# Fitting a minibinder to serine O-acetyltransferase

This site posed a problem of mixed chemistry: exposed valines, whose burial calls for nonpolar partners, lay among charged side chains and loop backbones that need water or hydrogen bonds. The target was serine O-acetyltransferase from Chitinophagaceae, and the binder was a 64-residue protein with an N-terminal loop and two helices. All complexes were modelled, so the structures and binding outcomes are predictions rather than measurements.

Target sequence: MRFAELIHIIKADLRHHGARSLLKSVDVYLFNPSFRLVLNYRVGRYLYLGNKLFKFLSRYYAYRQVTKRGCQISFRSVIGNNIYFPHPIGIVIGDHVVIGNQVKIWQQVTLGSHGREGEPLSYPVIKDEVKLFAGAKIFGSIVLESKAVVGANAVVNKDVPAGRIAVGIPAVIK

Starting binder: SSYDDSNPLSPTRREFENLVEATHRIRKYRERADAGDGAAKEKLREAHREFMELHEAVERRARQ

Folding the sequences together gives this model.
């Protein structure tokens, strides 16, 4: 991937966080914690996919994400455009999790693998414009369809249809 | 759509659709295998393999 392409992605992330002028861009870059987490992920993934030296440097970005940002978003996850973290604290996104565009993820959300003994792991896919409210847990081969909503602290064990809301433990579709 | 040609770190539209479909097949065939459909076990293994191959393809394309 070319560096110019990374810069285009970062500029789009800045605009998504409200940066429409140079002054606002400096403000977002310095003080917007959602943008700082997104920036760490974008640069970390760029490095991870690079040459041996860059991939080695990506380990430092992963370390800093945990120690400075209090989150653990794998650079092996695949995240589309315009991701937003209203409260970028205690978020875990595992390897191979797939996230579409314009998704919002609140604090303490976990997206992870699931597998039975002797079987390969499976991973969730999050489609566009999904909202994952605080503390939601999604594991394994689950698809959250476009504009689905997962309520706070819900544990989702089935697909959530487009525009529908999943709440509770185990989650029920409303 | 979940695809944007200007973001090489994201899946293409076709890649994303294929990942979704593989995920649906994993759940479908796991449910059928749990219900005693022996033929579903092979389809389940194939769906798992396809999901991982799609991930590898996304990474290879992004590395260029």
């Amino acid at each position: 991937m070319r560096f110019a392409e990374l810069i285009h992605i970062i500029k789009a992330d800045l605009r998504h966080h409200g940066a429409r002028s140079l002054l606002k861009s400096v403000d977002v870059y310095l003080f917007n914690p959602s943008f700082r987490l997104v920036l760490n992920y974008r640069v970390g993934r760029y490095l991870y996919l690079g040459n041996k030296l860059f991939k080695f440097l990506s380990r430092y970005y992963a370390y800093r994400q945990v120690t400075k940002r209090g989150c653990q978003i794998s650079f092996r996850s695949v995240i589309g455009n315009n991701i937003y973290f209203p409260h970028p604290i205690g978020i875990v996104i595992g390897d191979h999790v797939v996230i579409g565009n314009q998704v919002k993820i609140w604090q303490q959300v976990t997206l992870g693998s699931h597998g039975r003994e002797g079987e390969p792991l499976s991973y969730p896919v999050i489609k566009d414009e999904v909202k994952l409210f605080a503390g939601a847990k999604i594991f394994g081969s689950i698809v959250l369809e476009s504009k689905a909503v997962v309520g706070a602290n819900a544990v989702v064990n089935k697909d959530v249809p487009a525009g529908r809301i999943a709440v509770g433990i185990p989650a029920v579709i409303k | 759509s979940s695809y944007d040609d200007s973001n090489p770190l994201s899946p293409t539209r076709r890649e994303f659709e294929n990942l979704v479909e593989a995920t649906h097949r994993i759940r479908k065939y796991r449910e059928r295998a749990d219900a005693g459909d022996g033929a579903a076990k092979e389809k389940l293994r194939e769906a798992h393999r396809e999901f991982m191959e799609l991930h590898e393809a996304v990474e290879r394309r992004a590395r260029q």

Each trial mutated the parent sequence, meaning the best binder up to that point.

## Trial 1: P8N, L9D, V20Y

With P8N, L9D and V20Y, predicted affinity decreased sharply. In the binder's loop, Asn8 lost proline's contact with target Met1, and Asp9 traded leucine's contact with target Ile9 for a salt bridge to target Arg45. On helix 1, Tyr20 added a hydrogen bond to target Glu145. The polar gains apparently could not repay the lost nonpolar packing.

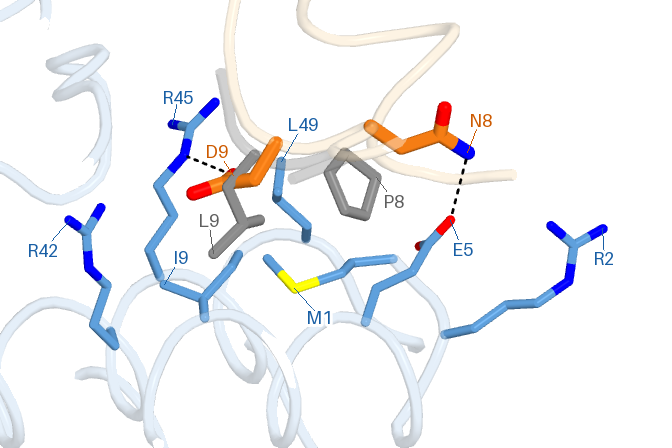
L9D and P8N near target Met1, Glu5, Ile9 and Arg45, with old side chains gray, new ones orange and target residues blue. Each close-up shows one of several predicted models, with close polar atoms joined by dashes; the text counts only contacts that most of the models share.

## Trial 2: D4E, L9F, T23F

The combination of D4E, L9F and T23F underperformed badly in silico. No reliable binding arrangement emerged. Originally, binder Asp4 hydrogen-bonded to target Asn81, Leu9 lay against target Met1, Ile9 and Arg45, and Thr23 against target Val125, Ser141 and Val143. Either phenylalanine may have been too bulky.

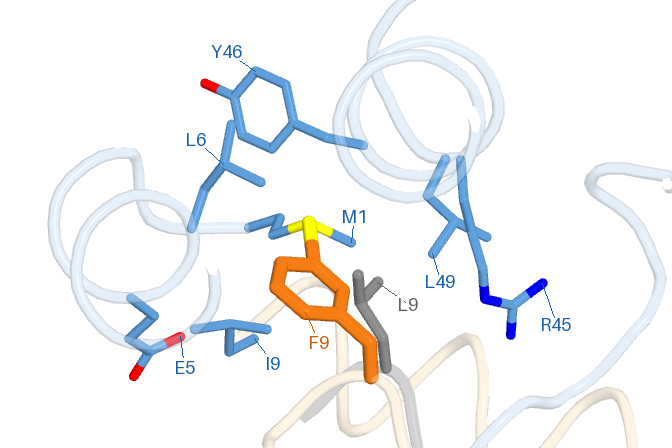
L9F near target Met1, Ile9, Arg45 and Tyr46.

## Trial 3: R30K, F51V, H55A

R30K, F51V and H55A were predicted to diminish binding greatly. Binder Lys30 retained the salt bridge to target Glu119, but Asp34 lost its own to target Arg116. On helix 2, Val51 fell short of target Tyr123, and Ala55 gave up target Val78 and a hydrogen bond to the target His96 backbone. Removing both rings probably left this face underfilled.

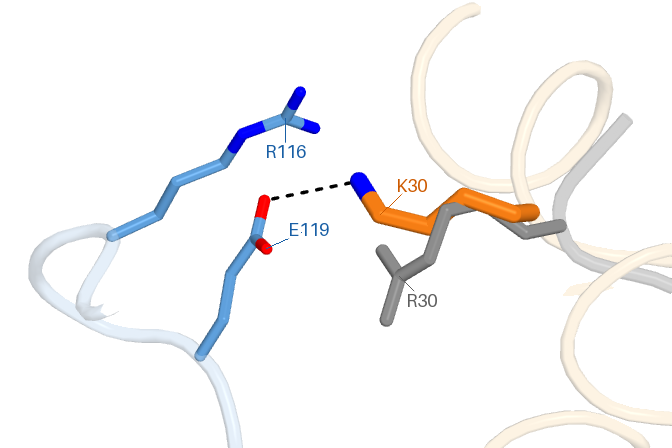
R30K beside target Arg116 and Glu119.

## Trial 4: D4N, R27W, F51V

The modelled interface deteriorated markedly under D4N, R27W and F51V. Binder Asn4 lost the hydrogen bond to target Asn81. Trp27 rested against target Lys158, abandoning arginine's contact with target Ser141 and salt bridge to Asp159. Val51 did reach target Tyr123 here, though presumably with less surface than a ring offers.

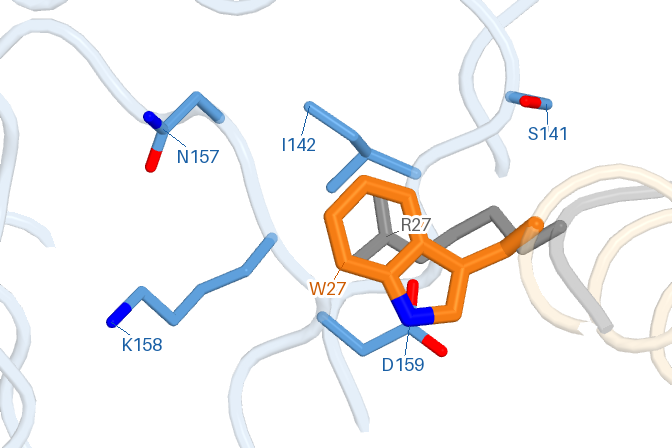
R27W near target Ser141, Lys158 and Asp159.

## Trial 5: S2L, S10T, D34Q

Predicted affinity hardly moved with S2L, S10T and D34Q. Binder Leu2 spread over target Asn101, Gln102 and Asp128, and Thr10 met target Gly80, but neighbouring loop residues lost contacts. Gln34 still touched target Arg116 without a salt bridge, suggesting that this charge pair was dispensable.

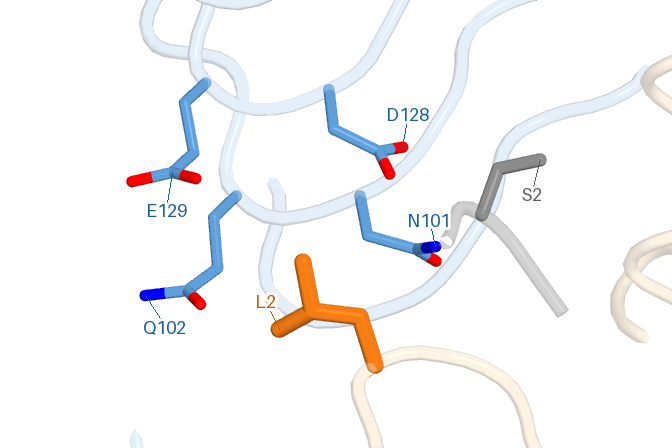
S2L near target Asn101, Gln102 and Asp128, with the old binder overlaid on the new pose.

## Trial 6: P8H, H24I, H55Y

P8H, H24I and H55Y had a neutral predicted effect. Binder His8 hydrogen-bonded to target Glu5, while Ile24 surrendered hydrogen bonds to target Glu145 and Asp159. Tyr55 preserved ring contact with target Val78 and His96, and its hydrogen bond went to the target Arg76 backbone in place of His96. Gains and losses may have cancelled.

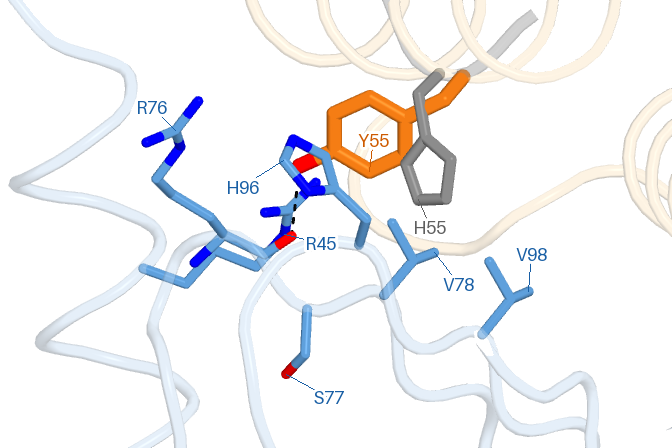
H55Y among target Arg76, Val78 and His96.

## Trial 7: T23Y, D34Q, H48Y

For T23Y, D34Q and H48Y, the predicted effect was strongly negative, and the binder could not be placed with confidence. D34Q had been tolerated in trial 5, which pointed toward the tyrosines. They may have crowded the space at binder Thr23, beside target Val125 and Val143, or at His48, beside target Pro120 and Ser122.

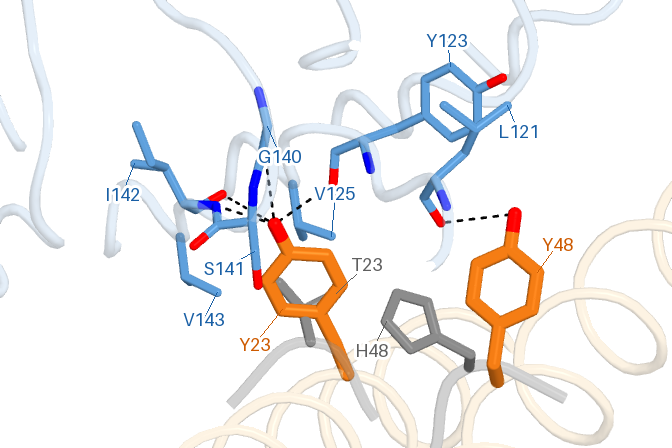
T23Y and H48Y near target Leu121, Tyr123, Val125 and Val143.

## Trial 8: Y3W, A62L, R63Q

The variant carrying Y3W, A62L and R63Q underperformed in silico. Binder Trp3 gained contact with target Gly100, Asn101 and Asp128, and Leu62 reached target Leu49. Gln63 removed a positive charge near target Lys55 but lost a backbone hydrogen bond to target Met1. These mostly favorable-looking changes did not explain the decline.

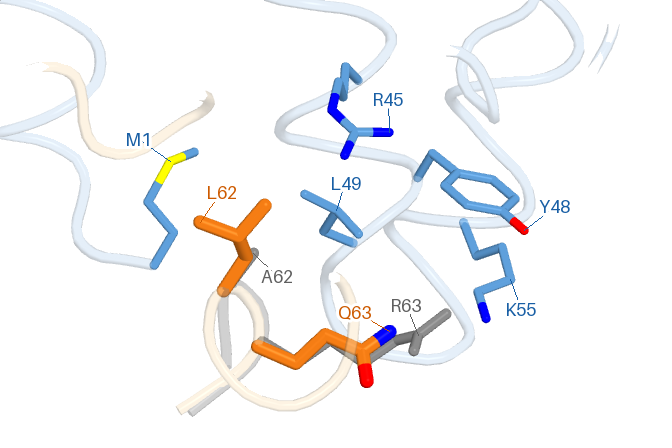
R63Q and A62L near target Met1, Leu49 and Lys55.

## Trial 9: S1Q, H55F, E59Q

S1Q, H55F and E59Q left predicted binding essentially unchanged. Binder Gln1 made no lasting contact. Phe55 exchanged histidine's hydrogen bond for added contact with target Val98, while Gln59 left target Leu49 and hydrogen-bonded to target Arg45. A wholly nonpolar ring therefore seemed acceptable at position 55.

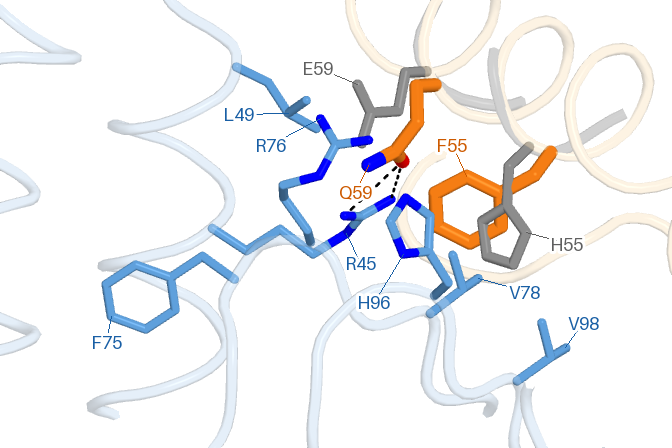
H55F and E59Q near target Arg45, Val78, His96 and Val98.

## Trial 10: D4N, R27E, V58T

Predicted affinity decreased with D4N, R27E and V58T. Binder Asn4 touched target Asn81 without a hydrogen bond, and Thr58 remained peripheral. Glu27 hydrogen-bonded to target Ser141, but both the salt bridge and binder His24's hydrogen bond to target Asp159 disappeared. Placing an acid near that aspartate was plausibly unfavorable.

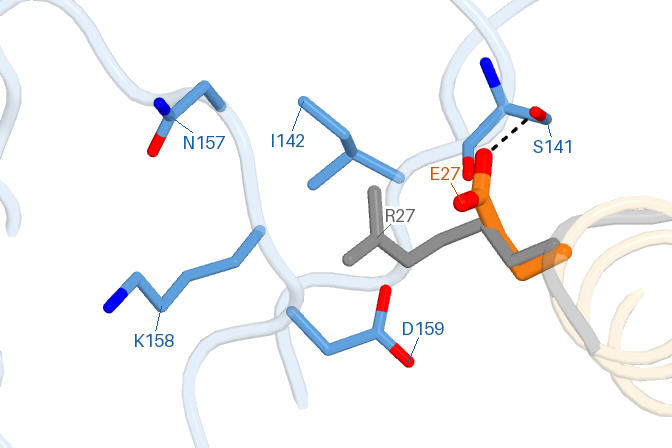
R27E near target Ser141 and Asp159.

## Trial 11: D4P, H24K, H48Q

After D4P, H24K and H48Q, the binder performed much like the parent sequence in silico. Its Pro4 lost the hydrogen bond to target Asn81, suggesting that this bond was not essential. Lys24 replaced histidine's hydrogen bonds with a salt bridge to target Glu145, and Gln48 left target Ser122 while hydrogen-bonding to the target Pro120 backbone.

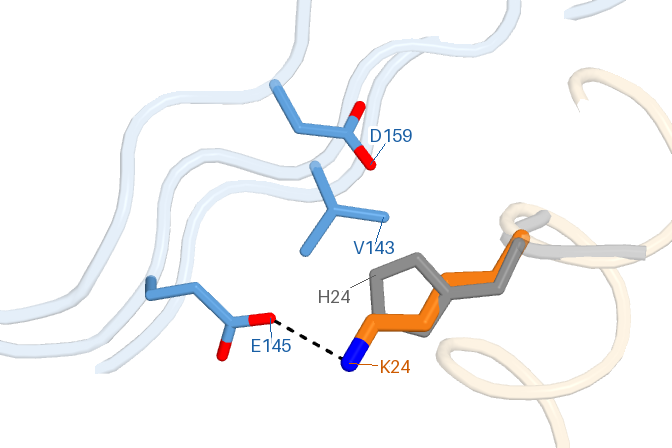
H24K near target Val143, Glu145 and Asp159.

## Trial 12: F16W, R27I, D34K

A large negative predicted effect followed F16W, R27I and D34K. Binder Trp16 kept phenylalanine's partners, target Val98, Gly100, Val125 and Lys127, and added Ile99. However, Ile27 could not pair with target Asp159, and Lys34 turned attraction to target Arg116 into likely repulsion. These polar mismatches could have masked any benefit from the larger ring.

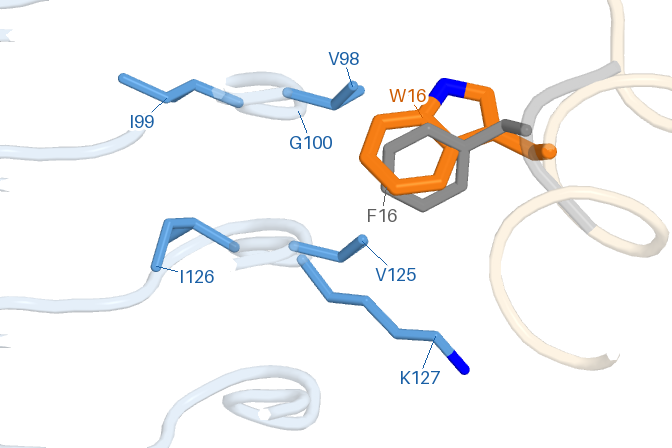
F16W against target Val98, Ile99, Gly100, Val125 and Lys127.

## Trial 13: S10A, R27N, H55F

With S10A, R27N and H55F, the modelled interface improved. Binder Ala10 settled against target Gly80. Asn27 gave up the salt bridge to target Asp159 but hydrogen-bonded to both the backbone and side chain of target Ser141, a good match for a short amide. Phe55 again reached target Val98, and binder Glu59 gained a salt bridge to target Arg45. No mutation could be credited alone; all three entered the parent sequence.

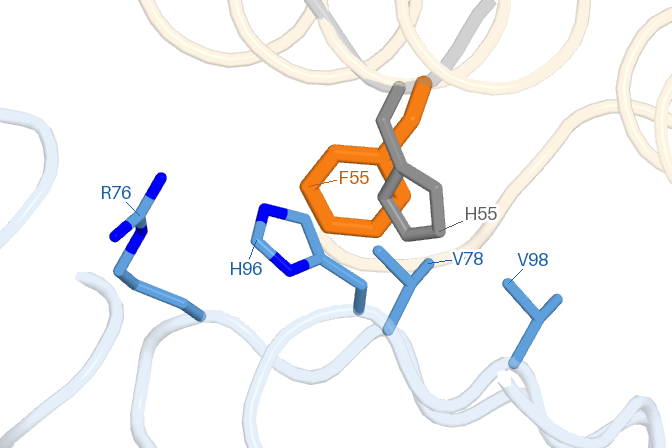
H55F among target Val78, His96 and Val98.

## Trial 14: P11V, N27Q, H48I

P11V, N27Q and H48I made little difference to predicted affinity. Binder Val11 contacted target Val98 in place of Val78. The longer Gln27 kept the hydrogen bond to the target Ser141 backbone and reached Asp159. Ile48 stayed against target Pro120 and Ser122, without the hydrogen bonds that histidine now made to target Glu119 and Leu121.

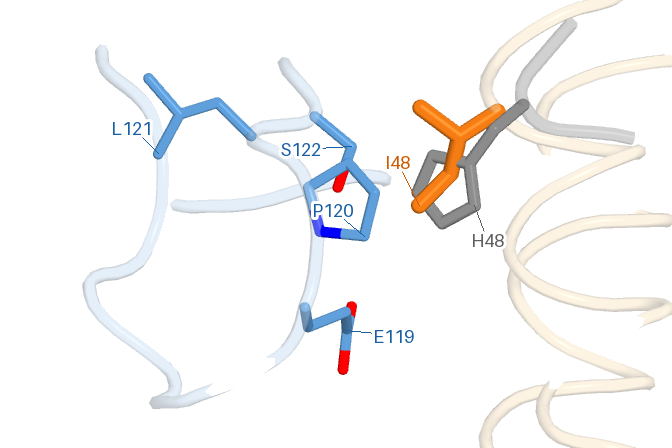
H48I beside target Glu119, Pro120, Leu121 and Ser122.

## Trial 15: S2H, D4H, V58W

S2H, D4H and V58W were predicted to diminish binding. Neither histidine engaged the target persistently, and binder position 2 lost its backbone hydrogen bond to target Asn101. Trp58 only grazed target Val78, which valine had contacted well, and binder Glu59 lost its salt bridge. The added bulk apparently bought no useful packing.

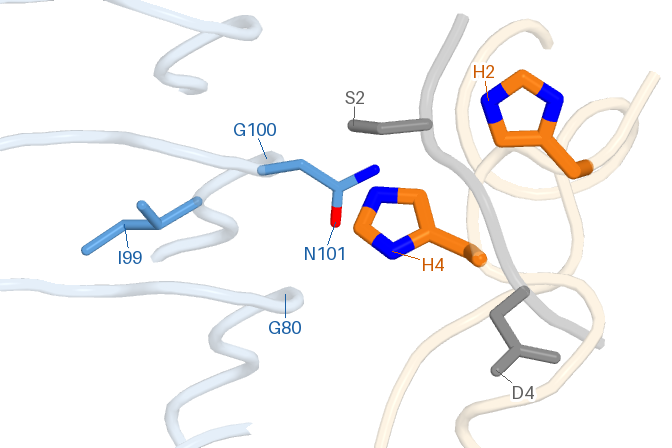
S2H and D4H near target Gly80, Gly100 and Asn101, with the old binder overlaid on the new pose.

## Trial 16: L9N, F51L, F55W

Predicted affinity decreased steeply with L9N, F51L and F55W. Binder Asn9 kept most of leucine's neighbours and hydrogen-bonded to the target Arg42 backbone, but put a polar group against target Met1 and Ile9. Leu51 shifted from target Tyr123 to Ser122, while Trp55 found no new partners. The changes at 9 and 51 echoed earlier setbacks and were plausible causes.

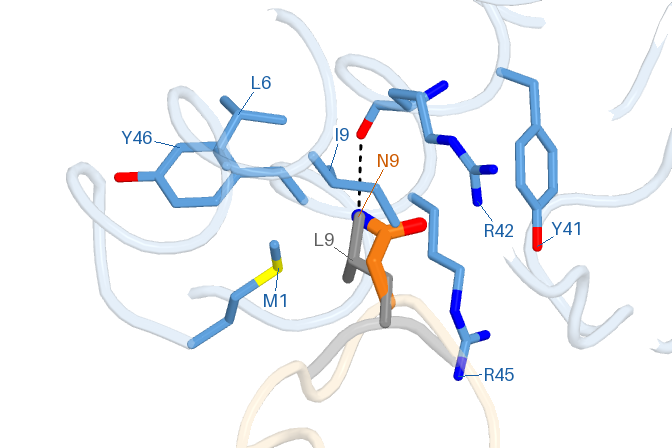
L9N among target Met1, Ile9, Arg42 and Arg45.

## Trial 17: N7E, T23H, H48F

N7E, T23H and H48F substantially underperformed the parent sequence in silico. Binder Glu7 lost asparagine's contact with target Ile9 and hydrogen bond to target Asn81. Phe48 forfeited the hydrogen bonds to target Glu119 and Leu121. His23 gained contacts, including a hydrogen bond to the target Tyr123 backbone, yet a ring here again accompanied a large decline, possibly through crowding.

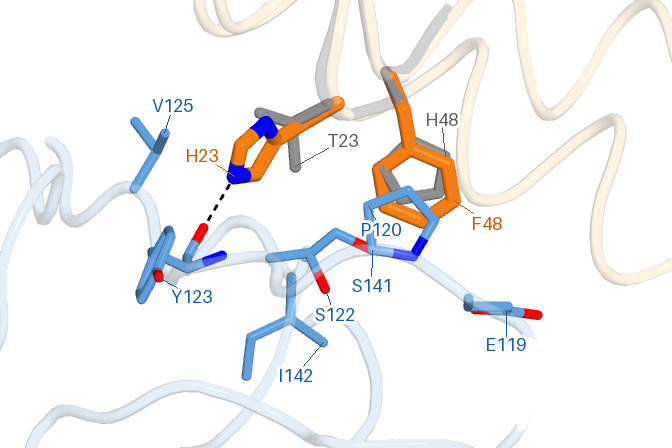
T23H and H48F near target Pro120, Tyr123, Val125 and Ser141.

## Trial 18: P11S, R45F, E56T

The predicted effect of P11S, R45F and E56T was positive. Binder Arg45 had lacked a stable partner, whereas Phe45 lay against target Glu119 and Pro120; proline offers a good surface for an aromatic ring. Ser11 loosened from target Val78, and Thr56 lost a faint contact with target Arg76. Binder Leu9 gained contact with target Tyr46 and a backbone hydrogen bond to target Arg45. The new ring was a plausible but untested explanation, and all three mutations were retained.

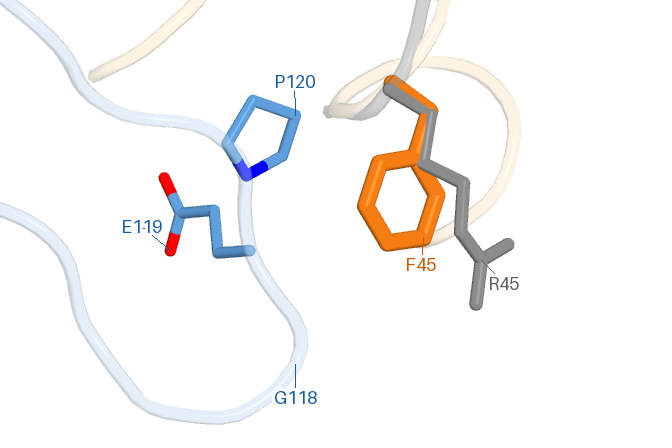
R45F beside target Gly118, Glu119 and Pro120.

## The resulting binder

The best design came from trial 18 and carried S10A, P11S, R27N, R45F, H55F and E56T. It far outperformed the starting binder in silico, with a confidently modelled interface.

Final binder: SSYDDSNPLASTRREFENLVEATHRINKYRERADAGDGAAKEKLFEAHREFMELFTAVERRARQ

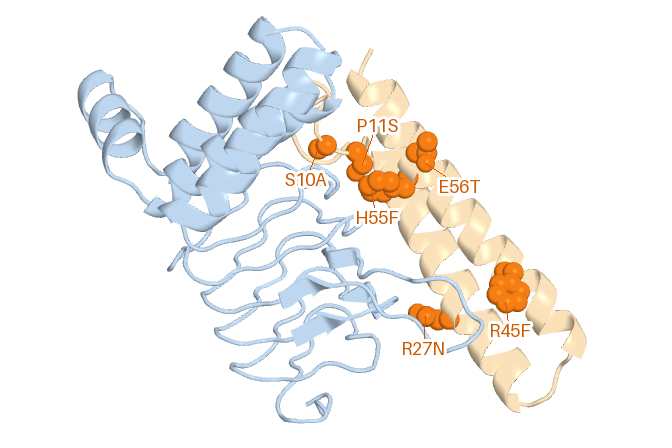
The final complex, with the target pale blue, the binder pale orange and the side chains that differ from the start as orange spheres.

## What the predictions favor

Because mutations came in groups, these preferences are inferences. The predictions favor nonpolar anchors of matched size: binder Leu9 against target Met1 and Ile9, Phe16 over target Val98 and Val125, Phe51 against target Tyr123, and Phe55 across target Val78, His96 and Val98. Phe45 may usefully extend the interface to target Pro120.

Polar positions appear to want close matches: compact Thr23 beside target Val125 and Val143, an amide at 27 for target Ser141, and Asn7 for target Asn81. Binder Arg30 and Asp34 complemented target Glu119 and Arg116, although position 34 tolerated glutamine. Positions 24 and 48 accepted both polar and aliphatic replacements.

The predictions argue against rings at binder position 23, phenylalanine or tyrosine at 48, polar or aromatic residues at 9, smaller side chains at 51, and alanine or tryptophan at 55. They also disfavor acidic or hydrophobic residues at 27 and a positive charge at 34, facing target Arg116.